Client: The target is a putative resolvase from Photobacterium: MKIYIYARVSTKKQADRGLSIDAQVENAINMARMSHQREPDGVFIDMGVSGSVELAERPEGGQLFNIADDGDVIIAVKLDRLFRDTVDGLLTANELVLDRGVQIITGDFGELDIHSPMRKFLFTQALAMAEFERAKAVERTQDVKRKQSRSGAYCGGYVPIGKEVIEQDGKRMLVDDEDAEHMLQIMTDLRQIRGLSYRAIEHAMLEEHGYTVSYKTVERQLKARGIE

The starting nanobody, numbered sequentially along its chain, is: QVQLVESGGGLVQAGGSLRLSCAASGSISRIILMGWYRQAPGKERELVAAITSGGSTNYADSVKGRFTISRDNAKNTVYLQMNSLKPEDTAVYYCNFYVLTERGGRLTVNNYWGKGTPVTVSS

Predicted complex (target, then binder):
């Protein structure tokens, strides 16, 4: 039986906001000591990784996902450190817990037990709440940017840095994978059906669909998909 | 390299007191957890007390009310004040530090152990 700790922050500068990486690691070690009277066998830390990235696709989270096996324990302080959204959380928990026999423990939910209908229902509700809280934070950030843009004010402040689905230097998209596919489809339609230039697509994405994406990112993404 | 140096162990009569200390040598920062473990002959090592960087403490049930853990972050030192000692407290006591280290934008966690300091409580 191996005990692994997972921690994640969306920015590379972990020490200057809410639940710091130090606090996550500290609390998760204490959780291992309380639940199993043991020190962890490994600690996996993802810095500058968005919660919208699946666990298996994260640099450190992917290593953890690959090595965790029957009887092993994974500990994180919150569900939203591990899981992207409700669907991802259910699929990942099915593979780790049911298929492999891995035990998952979080500070906000406790032990993930998806063998009983009641426990699976409670786990699904916890995932949905975490997803809602993340979506609400993104909404507030977008509202601040819209007000600042209309007033001509500087659009500053901290925005979680995640892996780019559509990212350009200094510009970040706070979206999950579903939103990224939607944005790519819109950009594709604007290019292929409407014949818009990359700069016109940038404007249309913001004005018509509420997405901020630079024309250079539009060009890069469309070229990567073979669309000229 | 980090080395942990324990002191304050020894022989004491039941009901007596001892104060253990453990200091980290070398240049280190970001010590997030400090703690004390003990191992009696023929038994597994067990957590005695732990203290977070913010000062929150945790104790084994067998030592609650008798032992007090504290830390001095400026000196990278952890202390264990052991009062009302019992023969059952006889063990080798180990200090333990968790340290976060950043290299090339990646954080790793290192766990350091002291060599141990024996404590014997005579009846």
């Amino acid at each position: 039986m191996k005990i692994y700790i997972y921690a994640r922050v969306s920015t590379k500068k972990q020490a200057d906001r809410g639940l710091s990486i130090d606090a996550q690691v500290e609390n998760a070690i204490n959780m291992a000591r309380m639940s199993h009277q043991r020190e962890p066998d490994g600690v996996f830390i993802d810095m500058g990784v968005s919660g919208s990235v699946e666990l298996a696709e994260r640099p450190e989270g992917g290593q953890l996902f690959n090595i965790a096996d029957d009887g092993d324990v994974i500990i994180a302080v919150k569900l939203d450190r591990l899981f992207r959204d409700t669907v991802d959380g259910l699929l990942t928990a099915n593979e780790l817990v049911l298929d492999r026999g891995v035990q998952i423990i979080t500070g906000d939910f406790g032990e993930l037990d998806i063998h009983s209908p009641m426990r699976k229902f409670l786990f699904t509700q916890a995932l949905a709440m975490a997803e809602f809280e993340r979506a609400k934070a993104v909404e507030r950030t977008q509202d601040v940017k819209r007000k600042q843009s209309r007033s001509g004010a500087y659009c500053g402040g901290y925005v979680p840095i995640g892996k780019e689905v559509i990212e350009q230097d200094g510009k970040r998209m706070l979206v999950d994978d579903e939103d990224a596919e939607h944005m790519l489809q819109i950009m594709t339609d604007l290019r292929q059906i409407r014949g818009l230039s990359y700069r016109a697509i940038e404007h249309a994405m913001l004005e018509e669909h509420g997405y901020t994406v630079s024309y250079k990112t539009v060009e890069r993404q469309l070229k990567a998909r073979g669309i000229e | 390299q980090v080395q942990l140096v324990e002191s304050g162990g020894g022989l004491v009569q039941a009901g007596g007191s001892l104060r253990l200390s453990c200091a980290a040598s070398g240049s280190i920062s970001r010590i997030i957890l400090m703690g004390w473990y003990r191992q009696a002959p023929g038994k597994e090592r067990e957590l005695v007390a732990a203290i977070t960087s913010g000062g929150s403490t945790n104790y084994a049930d067998s030592v609650k009310g008798r032992f007090t853990i504290s830390r001095d972050n400026a000196k990278n030192t952890v202390y264990l004040q052991m009062n009302s000692l019992k023969p059952e407290d006889t063990a080798v006591y180990y200090c333990n530090f968790y340290v976060l280290t950043e290299r090339g934008g990646r954080l790793t966690v290192n766990n350091y152990w002291g060599k141990g300091t024996p404590v014997t409580v005579s009846s």

Consultant: All structures and binding outcomes here are computed predictions, not measurements.

Client: The first trial makes S53V and L107P in the binder. S53 in CDR2 hydrogen-bonds to target E26, and L107 in CDR3 rests against target I21, I45 and M47. Could you check whether these mutations give the target a stronger predicted partner?

Consultant: No, a far weaker one, so the starting design remains our reference. No reliable binding pose emerges. Valine lacks serine's hydroxyl and proline constrains the backbone, so either could be responsible.

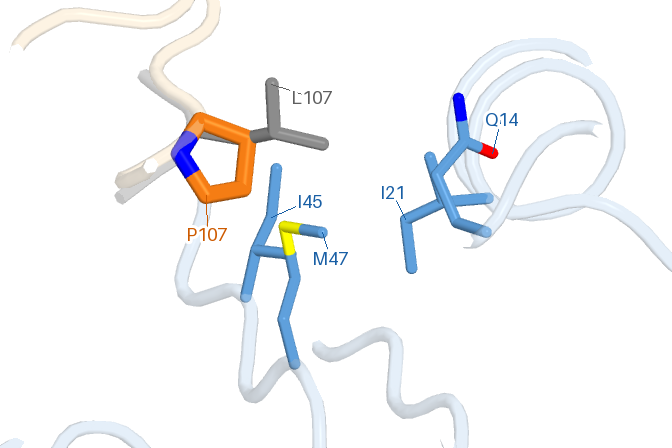
L107P overlaid on the earlier pose, with the old side chain gray, the new one orange and target Q14, I21, I45 and M47 blue. These views use one predicted model apiece and draw its polar contacts as dashes; the text counts only contacts that most of the models share.

Client: Does the binder bind better in the model with R30Q and S53H? R30 in CDR1 forms a salt bridge with target D22, and S53 bonds to target E26.

Consultant: No, far worse, and its placement is uncertain. Glutamine gives up the positive charge, while histidine may be too bulky for serine's spot, but their effects cannot be separated.

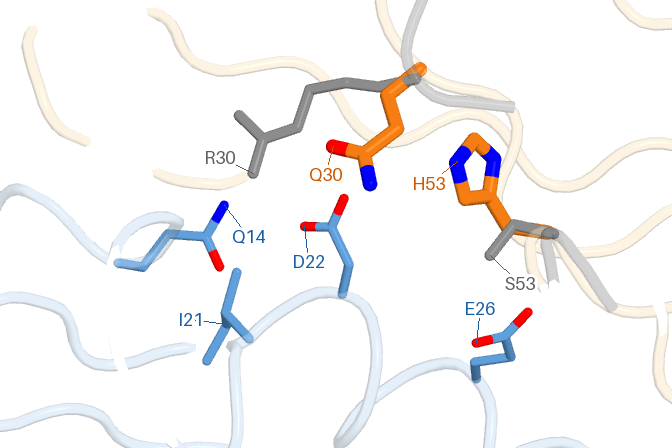
R30Q and S53H overlaid on the earlier pose, with target Q14, I21, D22 and E26.

Client: In CDR3, N96 hydrogen-bonds to target R33, while Y98 lies against target I29, E39 and P40 and hydrogen-bonds to E39. Do N96R and Y98W reduce the predicted affinity?

Consultant: Yes, they reduce it, leaving no dependable pose. An arginine near target R33 could be repelled, though this pair alone cannot show which mutation is at fault.

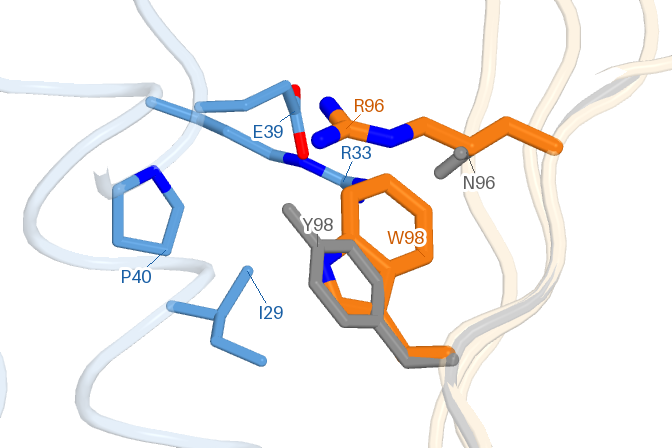
Y98W and N96R overlaid on the earlier pose, with target I29, R33, E39 and P40.

Client: T52 in CDR2 touches target E26, and V109 in CDR3 touches target V43. Are T52I and V109L expected to make a stronger partner than the reference?

Consultant: No, a much weaker one, and the new contacts are too uncertain to read. Isoleucine may be too greasy beside the glutamate, or leucine too large for valine's space.

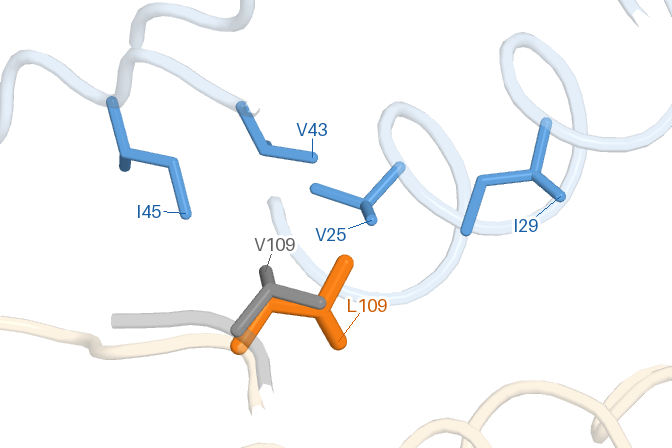
V109L overlaid on the earlier pose, with target V25, I29, V43 and I45.

Client: L100 in CDR3 sits against target D22. Is predicted binding better with L100R?

Consultant: Yes, far better, and this becomes the reference. R100 forms a salt bridge with target D22. The gain probably comes from giving that carboxylate an opposite charge in place of a hydrophobic neighbour.

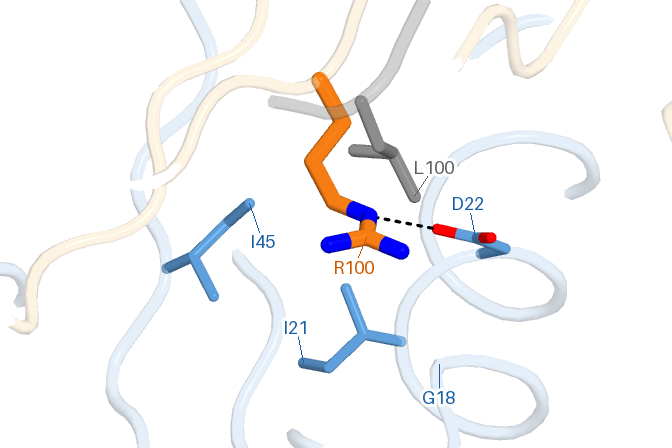
L100R with target G18, I21, D22 and I45.

Client: Binder R30 also has a salt bridge to target D22. Does R30Y reduce the modelled affinity?

Consultant: Yes, sharply. Tyrosine still touches D22 but cannot pair with its charge. Binder N96 gains a hydrogen bond to target R33, yet binder I32 loses contact with D22, and binder S53 loses its backbone hydrogen bond to target E26. Besides removing a charge, the bulky ring may unsettle its neighbours.

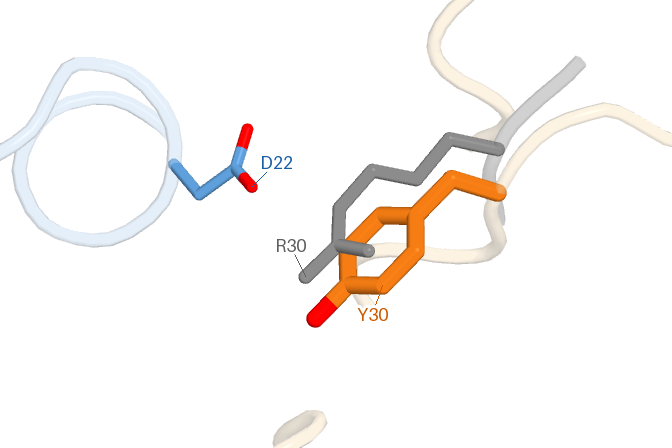
R30Y with target D22.

Client: I32 in CDR1 contacts target D22 and E26, and binder L107 now contacts target I45 and M47. Could you check whether I32F with L107Y makes a stronger predicted partner?

Consultant: No, a far weaker one. F32 lies against target V25 and E26, while Y107 meets target I21, I45 and M47 and hydrogen-bonds to D22. These contacts do not explain the drop, though one or both rings may fit poorly.

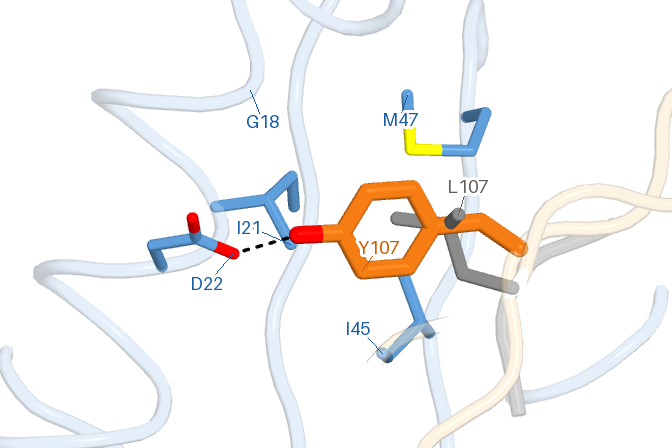
L107Y with target G18, I21, D22, I45 and M47.

Client: Does the binder bind better in the prediction with L107R alone, replacing that leucine on target I45 and M47?

Consultant: No, far worse, and it has no trustworthy pose. The likely problem is placing a charge on a hydrophobic patch that leucine covers comfortably.

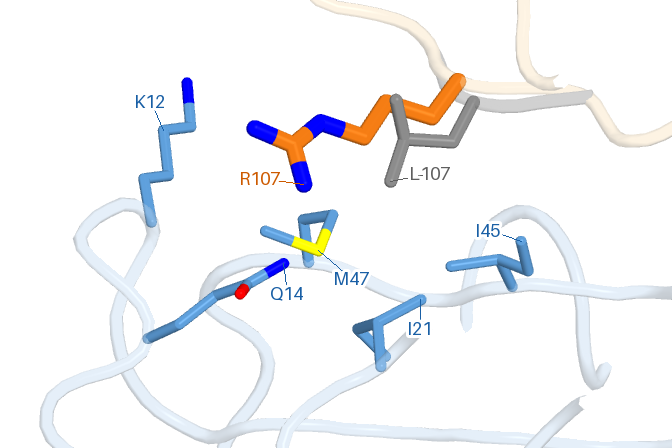
L107R with target K12, Q14, I21, I45 and M47.

Client: Next comes Y98W by itself, replacing the tyrosine that touches target I29, E39 and P40 and hydrogen-bonds to E39. Does it reduce the computed affinity?

Consultant: No, it raises it, and W98 joins R100 in the reference. Tryptophan still bonds to target E39 and covers I29 and P40, and now reaches V43, so its larger ring probably suits this nonpolar surface. Among other shifts, binder R100 gains a hydrogen bond to the target G18 backbone, while binder Y37 and L47 lose their contacts with target R33. This points to N96R as the liability in the earlier pair, although the reference has changed since.

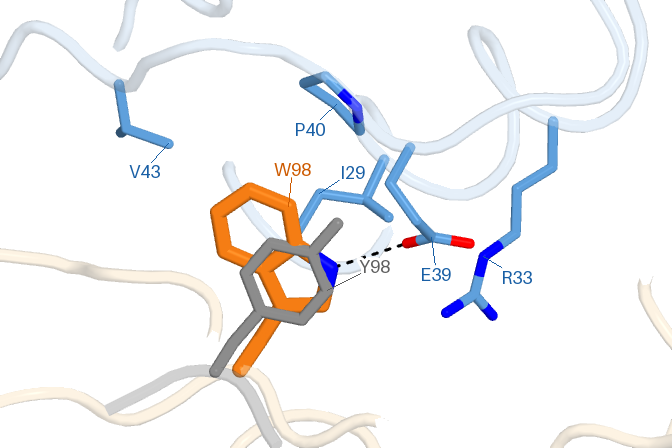
Y98W with target I29, R33, E39, P40 and V43.

Client: R30L and I32M replace the arginine paired with target D22 and the isoleucine against target D22 and E26. Do they give the target a stronger partner in the model?

Consultant: No, an equivalent one, so neither is kept. L30 only grazes D22, while M32 touches target D22, V25 and E26. Binder E102 also loses a salt bridge to target R17. Methionine's wider reach may offset the losses, or R30Y may have suffered partly from its ring. Either way, the R30 salt bridge is not always essential.

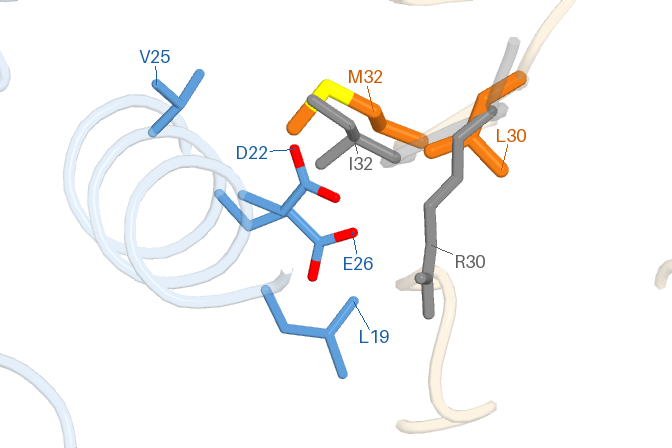
I32M and R30L with target L19, D22, V25 and E26.

Client: Binder L33 in CDR1 rests on target E26 and I29, and N111 in CDR3 scarcely reaches target E39. Is binding predicted to be better with L33S and N111L?

Consultant: Yes, better, and both enter the reference. Binder S33 hydrogen-bonds to target R33, and L111 settles against target E39. In the framework, Y37 gains contact with target R38 and a hydrogen bond to the E39 backbone, and L47 again meets target R33. A small polar residue and added packing may together seat this face more closely, but neither mutation can take sole credit.

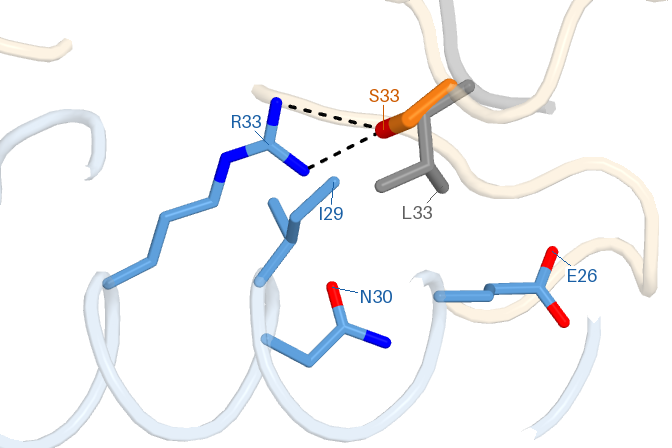
L33S with target E26, I29, N30 and R33.

Client: Binder N96 now only brushes target R33 and E39. Does N96K reduce the expected affinity?

Consultant: Yes, greatly. The lysine makes a salt bridge with target E39, but also brings its positive charge close to target R33. Repulsion plausibly outweighs the new pairing, which would fit the trial containing N96R too.

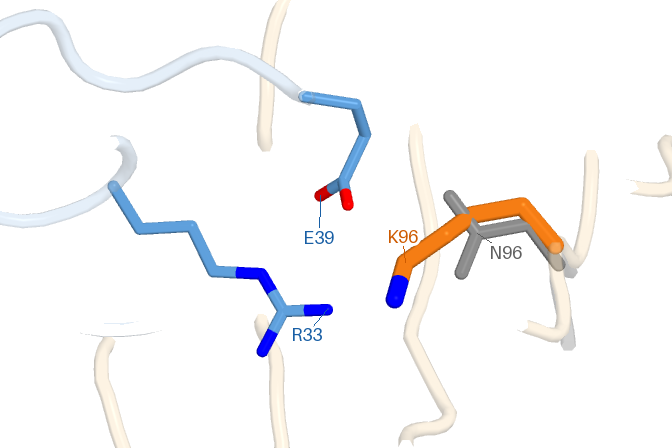
N96K with target R33 and E39.

Client: A50 in CDR2 touches target R33. Could you check whether A50V makes a stronger predicted partner than the reference?

Consultant: No, an equivalent one, so alanine stays. Valine touches the same arginine, while binder T52 loses contact with target E26. The extra bulk appears tolerated without adding anything.

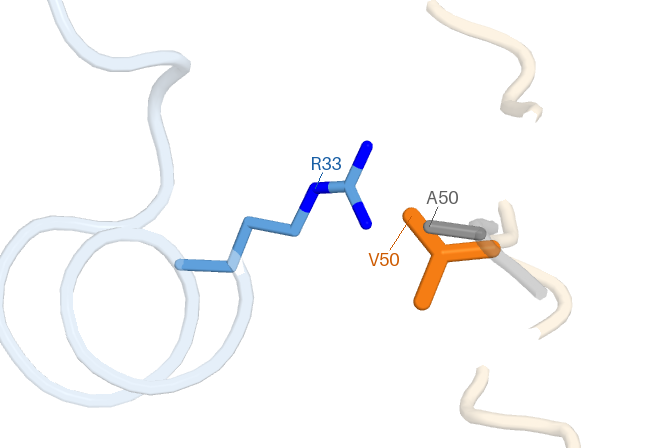
A50V with target R33.

Client: Binder S33 hydrogen-bonds to target R33, and binder L111 lies against target E39. Is modelled binding better with S33L and L111F?

Consultant: No, far worse. The restored leucine returns to target E26 and I29 without the bond to R33, and F111 still touches E39. Binder Y37, A50 and V109 lose their contacts with target R38, R33 and V25, respectively. The larger side chains may push this face out of position, though the two mutations cannot be judged separately.

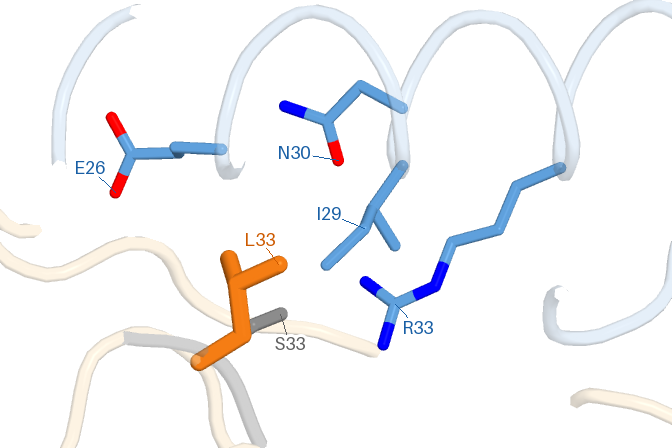
S33L with target E26, I29, N30 and R33.

Client: G54 in CDR2 makes only glancing contact with target E26. Does G54S reduce the predicted affinity?

Consultant: No, it leaves it about as it is, and glycine stays. Serine is just as marginal a neighbour of E26, which suggests that this position lies at the rim of the interface.

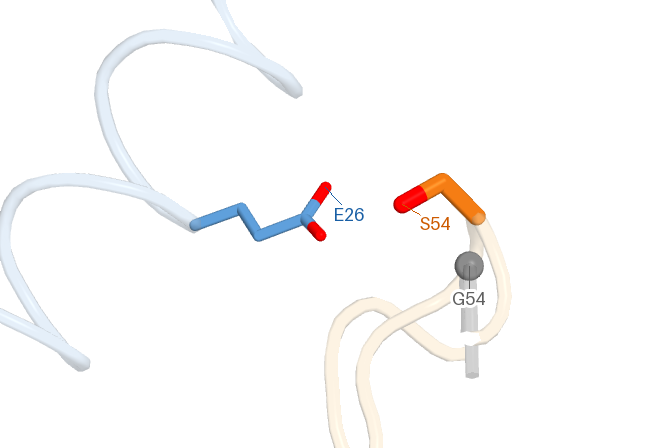
G54S with target E26.

Client: Binder A50 touches target R33, while binder R100 lies against target D22 and forms a salt bridge with it. Could you check whether A50S and R100H give the target a stronger predicted partner?

Consultant: No, a weaker one, so the reference stands. S50 still touches target R33, and H100 stays against D22, with a hydrogen bond in place of the salt bridge. Histidine is mostly neutral, so the lost charge pairing is the likelier cause, though serine may contribute.

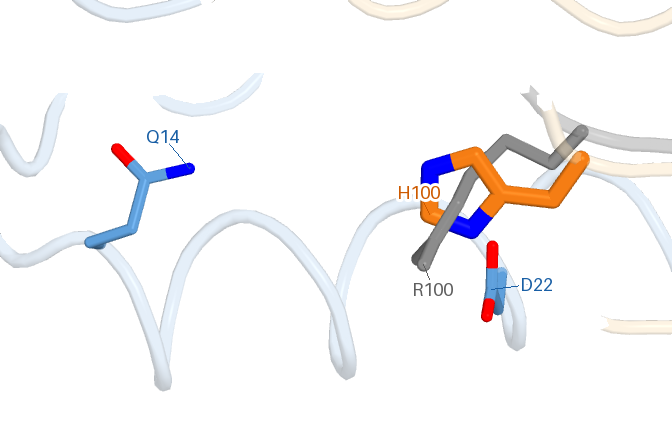
R100H with target Q14 and D22.

Client: Which design is best overall?

Consultant: The one carrying L33S, Y98W, L100R and N111L, which is predicted to bind far better than the start, with a confidently modelled interface: QVQLVESGGGLVQAGGSLRLSCAASGSISRIISMGWYRQAPGKERELVAAITSGGSTNYADSVKGRFTISRDNAKNTVYLQMNSLKPEDTAVYYCNFWVRTERGGRLTVNLYWGKGTPVTVSS

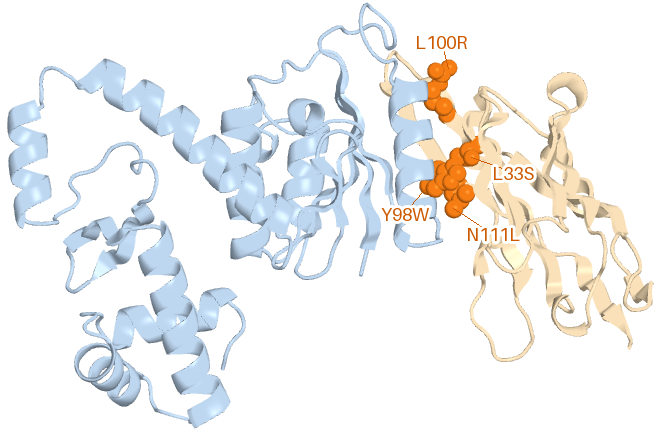
The whole final complex, with the target pale blue, the binder pale orange and the side chains that differ from the start as orange spheres.

Client: What does this target want from a binder?

Consultant: The predictions favor positive charge at target D22, above all from arginine at binder position 100, with binder R30 as a second partner. On the target's nonpolar surface, they favor tryptophan at 98 over I29, P40 and V43, leucine at 107 against I21 and M47, and probably valine at 109. Serine at 33, bonding to target R33, and leucine at 111, against target E39, are favored as a pair. The best model also keeps the small hydroxyl residues T52 and S53 at target E26, framework Y37 and W113 at target E39, and binder R106 paired with target E60, though no trial isolates their value. Binder positions 50 and 54 tolerate a modest increase in size without gain.

The predictions argue against positive charge at binder position 96, beside target R33, or at 107, on the hydrophobic patch, and against tyrosine at 30. Aromatic rings at 32, 107 and 111 and replacements for T52 or S53 also look risky, although that evidence comes only from paired mutations.